The target is a DUF4822 domain-containing protein from Bacilli, or possibly one domain of it. Its site is built largely from strands, with nonpolar and aromatic side chains beside acidic ones, bordered by loops and helices.

Target sequence: YKRMGKDANGNDVEVFVDHIPYTETELSFTYPDKNLETYTGDVETDVDGDKILSSTPWQGTEALDEKGNDVSSYNSNYLGLAKYDDKTNKYEFFDAKTGESRGDYGYYDVVHGNKIRAHVSLGENKYGAVLELTELNENKFTYKRIGKDKEGKDITITVEHIPYEGDLKLKSTK

Starting minibinder, 80 residues: GSERYIHARVFEDDDGNLIVEVVDYPDDGDVDDTELTVFIIENGDPSTLKKYRITKQGEFVEEPPTDDEIKAIINFVFNQ

Here is the predicted structure of the unmutated complex.
Amino acid sequence: YKRMGKDANGNDVEVFVDHIPYTETELSFTYPDKNLETYTGDVETDVDGDKILSSTPWQGTEALDEKGNDVSSYNSNYLGLAKYDDKTNKYEFFDAKTGESRGDYGYYDVVHGNKIRAHVSLGENKYGAVLELTELNENKFTYKRIGKDKEGKDITITVEHIPYEGDLKLKSTK
Amino acid sequence: GSERYIHARVFEDDDGNLIVEVVDYPDDGDVDDTELTVFIIENGDPSTLKKYRITKQGEFVEEPPTDDEIKAIINFVFNQ
């Protein structure tokens, strides 16, 4: 995709927007010292992870430790509401009780056959994350990340999500 | 072997910034060995290009891009 942008002098220029990764030839020239052999934008899958994420708002329902114990009360910041837009790859997170923006918004990418989700927040809160997706379908998605146990110690947690079908208005920040 | 893949996407925000999200990951998909880098170009102006590495804690760390990175990001964004 091409879009019109501005240069430093305000002149219109064409800019390229692509939701599909480029061939290795372009990127291997960028990173020759990374010893790249090939760039495959995605592992083959018949499941479009971008569209699944965009199909509905999502609610984080629980966080589980590696033994399957419920550690949600120590990880409530991951149990909010989320919206994804597969046309722009924008995302935003919302408070589960009020539906208000949490200042967490930016761009996401799903790669490696829907096994990796990367996202960066460029909103009020600036950060990025790379998460392992362990389940992604129209009824549920699940990822692993570092979270906290009862004592505040870092542990690996699994965060489960289901479609949000409630009545809160989830107003995108822009 | 231990091959690596790069996946990059360009986004445009409402303020006219171009955001290039680059994921560099091993072929086994190990997220602990996955690197996330963000390049930002303001107002379509290539001279504004900045590079941010994302730490494992999720922090943005500004680093100078190499000449090769500048050329490749500019080519990726403007010559496609």

At the start, binder L36, V38 and F60 gather around target V120, while binder R9 forms salt bridges with target D50 and D109. All structures and binding outcomes here are computed, not measured. Each mutant is made from, and compared with, the best design so far, called the parent.

What is the expected affinity change for the F76→D mutant?

Result: None to speak of. In the binder's helix, F76 has no stable partner. In a shifted pose, the aspartate forms a salt bridge with target R3, hydrogen-bonds to Y1 and touches V17. Binder D24 and E35 lose their salt bridges with target K34, however, so gains and losses may cancel. The parent stays.

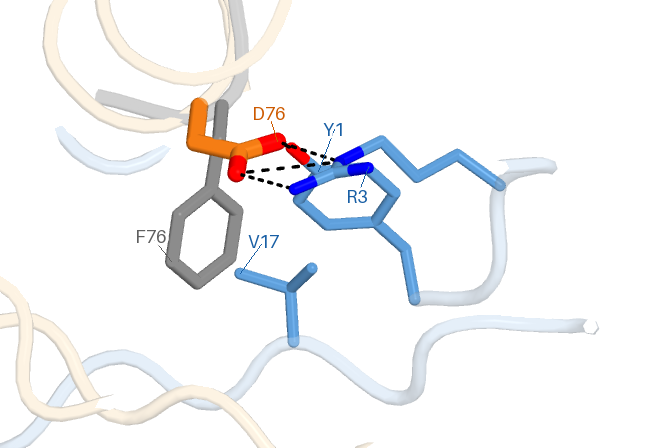
F76→D near target Y1, R3 and V17, with the old binder overlaid on the new pose, the old side chain gray, the new one orange and target residues blue. Throughout, dashed lines are the polar contacts of just the one model drawn; some don't hold up in repeat predictions, and the text doesn't count them.

Is A8→L predicted to strengthen or weaken the complex?

Result: Neither. On the binder's first strand, A8 grazes target P21, and the larger leucine rests against target F29 instead. The pose moves, and binder I6 and E21 lose their packing on target Y31 and V120, respectively, perhaps offsetting the new contact. The substitution is dropped.

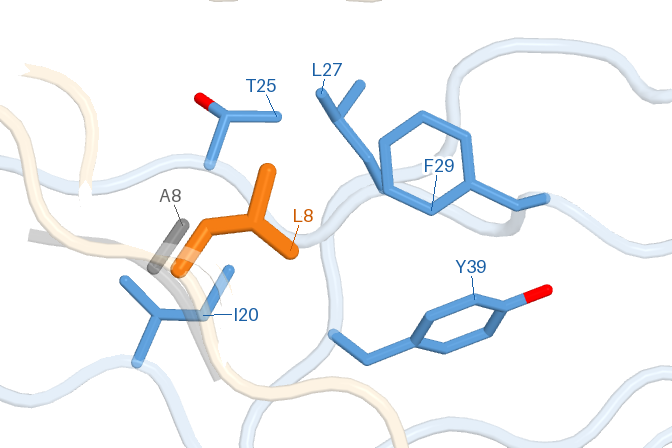
A8→L among target I20, T25, L27, F29 and Y39.

Say we engineer V10→L + E21→M into the binder. Gain, loss, or no real change in predicted binding?

Result: Gain. On the second strand, E21 touches only target V120, whereas methionine also lies against Y107, Y108, D109, A118 and H119. A flexible, uncharged chain probably suits this largely nonpolar patch better than a carboxylate near D109. Binder position 10, on the first strand, merely trades faint contact with target V17 and D18 for faint contact with Y22 and T23. The pose shifts, bringing binder V31 onto target I116 and binder F76 onto target L27. Methionine looks the likelier contributor, but this mutant cannot separate the two substitutions. Both enter the new parent.

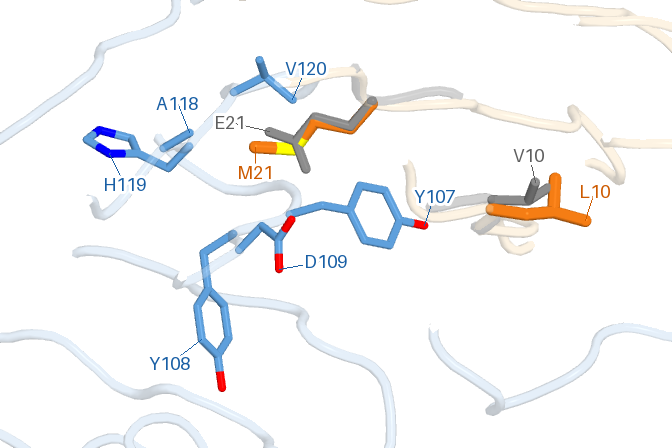
V10→L + E21→M, with the old binder overlaid on the new pose and target Y107, Y108, D109, A118, H119 and V120 drawn.

Could you tell me whether T37→N tends to improve or spoil modelled binding?

Result: It seems to do neither. Neither polar side chain keeps a target contact from this spot on the binder's third strand, which may explain the indifference. The parent keeps T37.

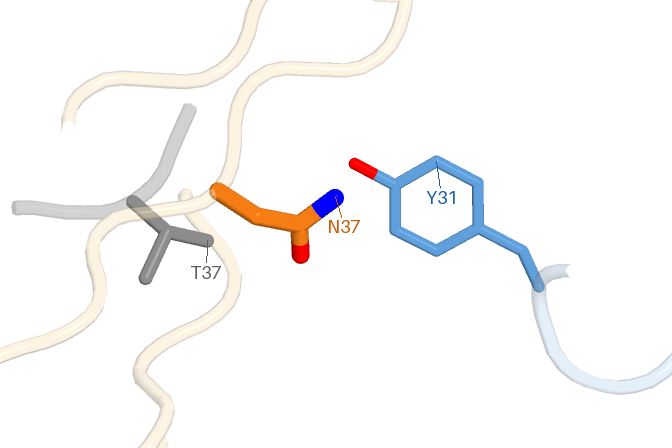
T37→N with target Y31.

How is affinity expected to change with D14→S + L36→E?

Result: It decreases. Binder L36, on the third strand, covers target A118, V120 and V130, but glutamate retains only V130 as the pose shifts. Putting a charge against this nonpolar surface is probably costly. In a binder loop, serine also gives up the light contact of D14 with target K90 and K174, so either substitution may contribute. Neither is kept.

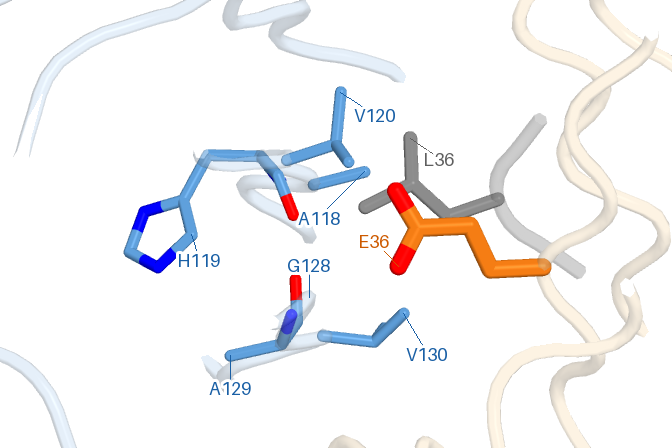
L36→E beside target A118, H119, V120, G128, A129 and V130.

Does D15→K + I54→Y strengthen or weaken the modelled complex?

Result: It weakens it. Binder loop position 15 has no lasting contact with either charge. On the fourth strand, I54 touches target G128, and tyrosine adds V120 and Y127. Yet the pose changes: binder V22 gains target F29, while binder V31 and F76 leave target I116 and L27. The bulky ring may unseat the binder, though the charge reversal could also matter. The parent stands.

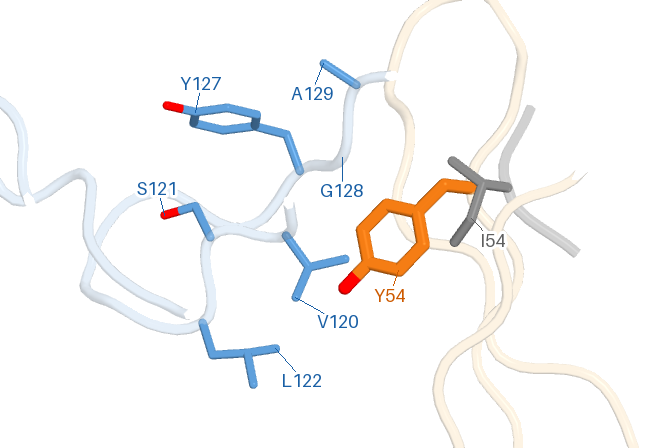
I54→Y beside target V120, S121, L122, Y127, G128 and A129.

Suppose the binder carries S47→T + D67→E. Is the prediction a gain, a loss, or no real change in binding?

Result: No real change. Both substitutions are conservative, one in a loop and one in the helix, and neither position engages the target before or after. They are left behind.

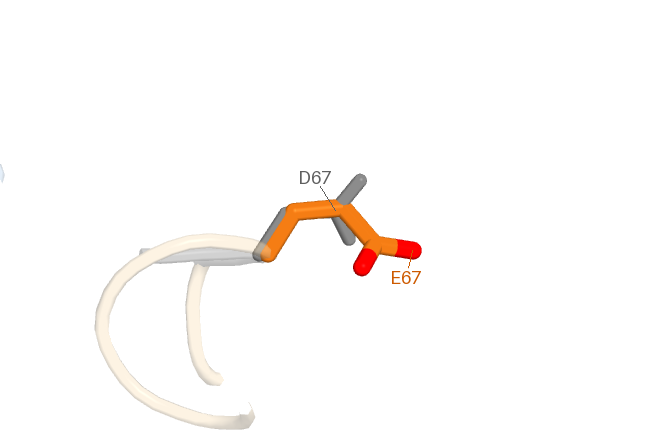
D67→E, with the old binder overlaid on the new pose and no target residue near enough to draw.

Would you say A8→T + V38→T tends to improve or spoil computed binding?

Result: Apparently neither. Binder A8 only brushes target L27, while T8 forms a backbone hydrogen bond with target T38. In the altered pose, binder H7 meets target Y39 and binder R9 gains a salt bridge with target E37. On the third strand, though, replacing valine with the more polar threonine loosens the contact with target V120. These effects may balance, and the parent is retained.

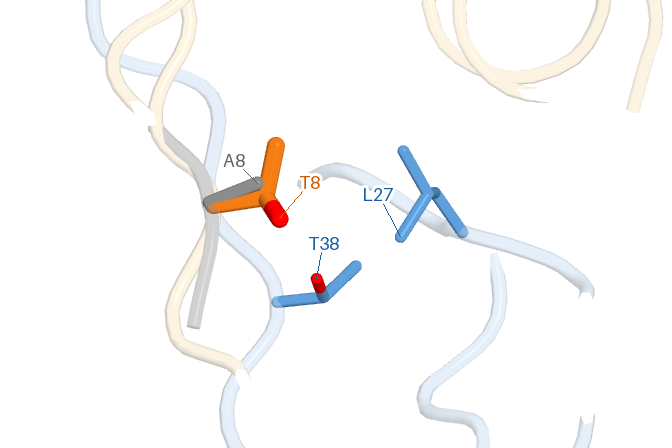
A8→T near target L27 and T38, with the old binder overlaid on the new pose.

What affinity change is expected from V77→A?

Result: None of note. This position in the binder's helix holds no consistent target contact as valine or alanine, so trimming it presumably costs the interface little. V77 stays.

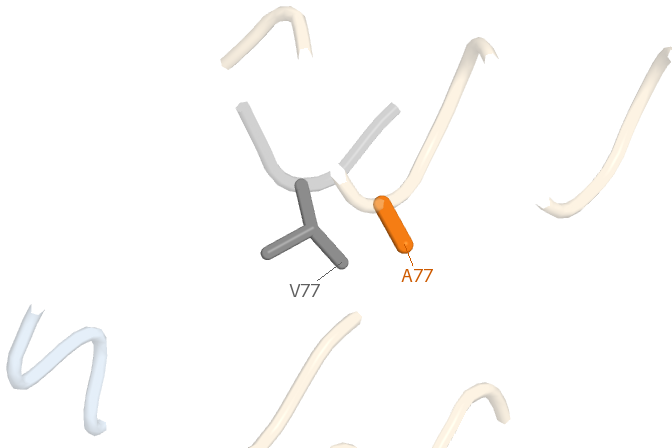
V77→A, with no target residue close enough to show.

Is the complex predicted to be stronger or weaker with A8→L + A72→D?

Result: Neither. The pose shifts, and leucine at binder position 8 loses the alanine's faint touch on target L27, this time finding no partner. In the binder's helix, A72 sits against target F29, whereas aspartate only skims T30. These small contacts appear dispensable. The parent is unchanged.

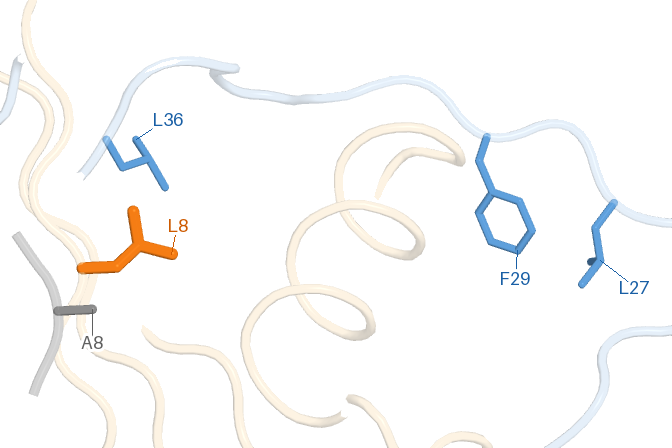
A8→L with target L27, F29 and L36.

Say we introduce Q80→F. Gain, loss, or no real change in modelled binding?

Result: No real change. Although the pose moves, the binder's last residue settles on the target neither as glutamine nor as phenylalanine. An aromatic ring probably offers little without a surface to cover, and it is not adopted.

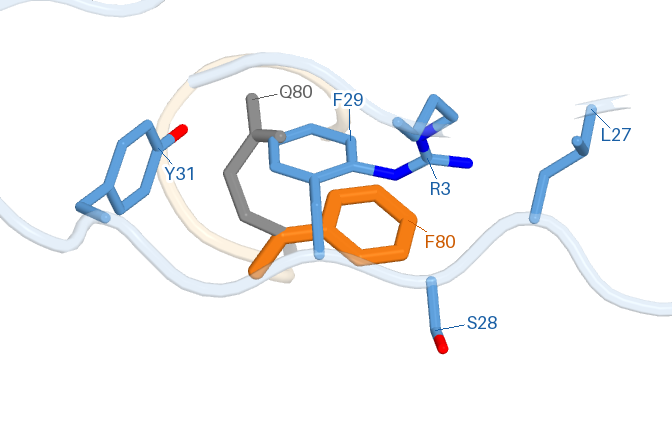
Q80→F with target R3, L27, S28, F29 and Y31, the old binder overlaid on the new pose.

Can you say whether E3→D + F76→Y tends to improve or spoil predicted binding?

Result: It appears to do neither. On the binder's first strand, aspartate keeps the glutamate's contact with target Y39 and adds a hydrogen bond to it. In the helix, tyrosine keeps target L27 and adds T23, while binder V22 gains target F29. The contacts do not explain why these additions bring no benefit. Neither substitution is carried forward.

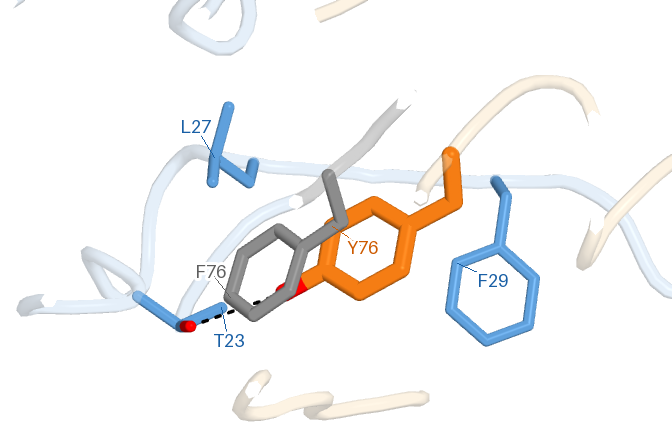
F76→Y beside target T23, L27 and F29.

What is the expected affinity change for the P26→F mutant?

Result: An increase. On the binder's second strand, proline has no regular partner. Phenylalanine lies against target L36, and its backbone hydrogen-bonds to target H112. The pose shifts so that binder R4 pairs backbone to backbone with target E37 and Y39 and touches T38. In exchange, binder Y25 leaves target V111 and I116, and binder G29 loses its hydrogen bond to H112. The benefit may come from the ring, from lifting proline's backbone constraint, or from the new strand pairing. This mutant becomes the parent.

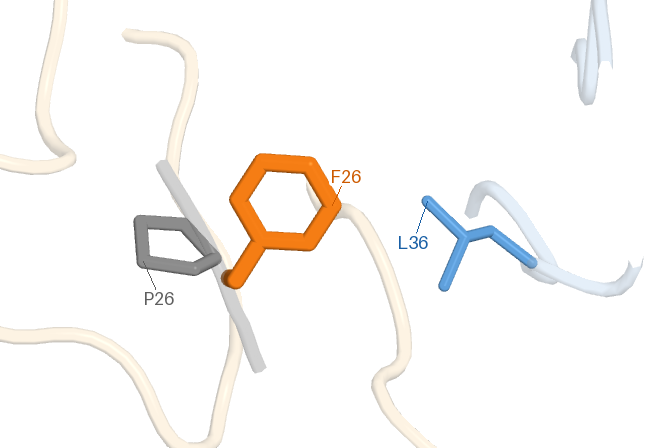
P26→F beside target L36, with the old binder overlaid on the new pose.

Does M21→E strengthen or weaken the predicted complex?

Result: It weakens it. Binder M21 spans target Y107, Y108, D109, A118 and H119. Glutamate loses that packing and puts its negative charge near D109. The pose shifts, and binder I54 leaves target V120, although binder D24 and D68 reach target Y31 and F29. This reversal isolates position 21 and supports a role for methionine in the earlier gain, probably through better packing and less repulsion. M21 is kept.

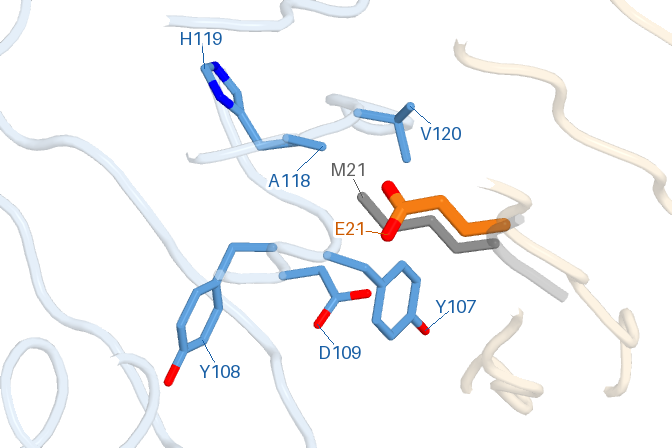
M21→E among target Y107, Y108, D109, A118, H119 and V120.

Suppose we make R9→K. Gain, loss, or no real change in computed binding?

Result: Loss. On the binder's first strand, arginine bridges to target D50 and D109 while touching and hydrogen-bonding to N89. Lysine preserves the salt bridges but loses N89. The shifted pose brings binder I6 onto target F29 and binder Y25 onto target V111 and I116, without making up the difference. Arginine's broad guanidinium group probably serves these partners together in a way that lysine's amine cannot. R9 remains.

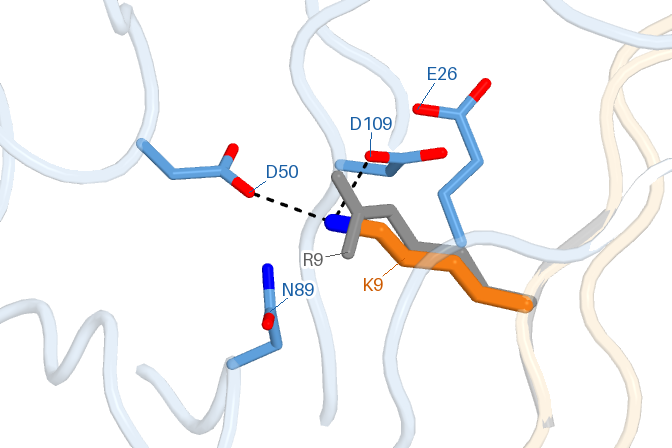
R9→K with target E26, D50, N89 and D109, the old binder overlaid on the new pose.

The best design carries V10→L + E21→M + P26→F. It is predicted to bind far better than the starting design, and its interface is modelled with confidence.

Final sequence: GSERYIHARLFEDDDGNLIVMVVDYFDDGDVDDTELTVFIIENGDPSTLKKYRITKQGEFVEEPPTDDEIKAIINFVFNQ

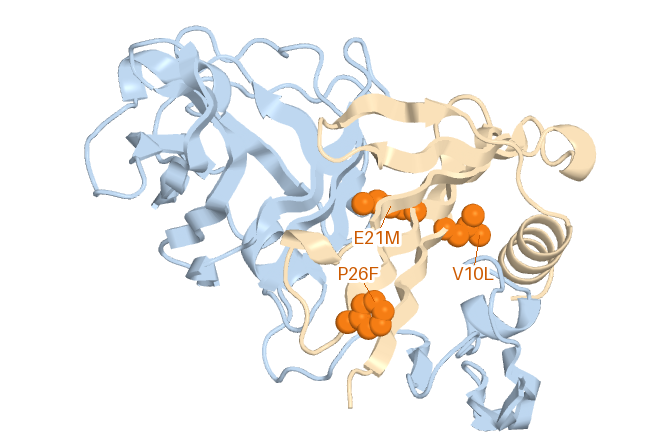
The whole final complex, with the target pale blue, the binder pale orange and side chains that differ from the start as orange spheres.

Against this target, the predictions favor a flexible nonpolar side chain, here methionine, at binder position 21 to cover the patch around target Y107 and A118. They favor arginine at binder position 9 to join target D50, N89 and D109. They also favor phenylalanine over proline at binder position 26, against target L36, in a pose that pairs the binder's first strand with the backbone of target E37, Y39 and G41. Nonpolar binder residues L36, I54 and F60 surround target V120, though the evidence for the first two comes from paired substitutions, and F60 is untested.

The predictions disfavor glutamate at binder position 21 and lysine at 9 and, less certainly, glutamate at 36 and tyrosine at 54. The substitutions tried at position 8, in the helix and at positions away from the target leave predicted binding about the same, even when they add contacts.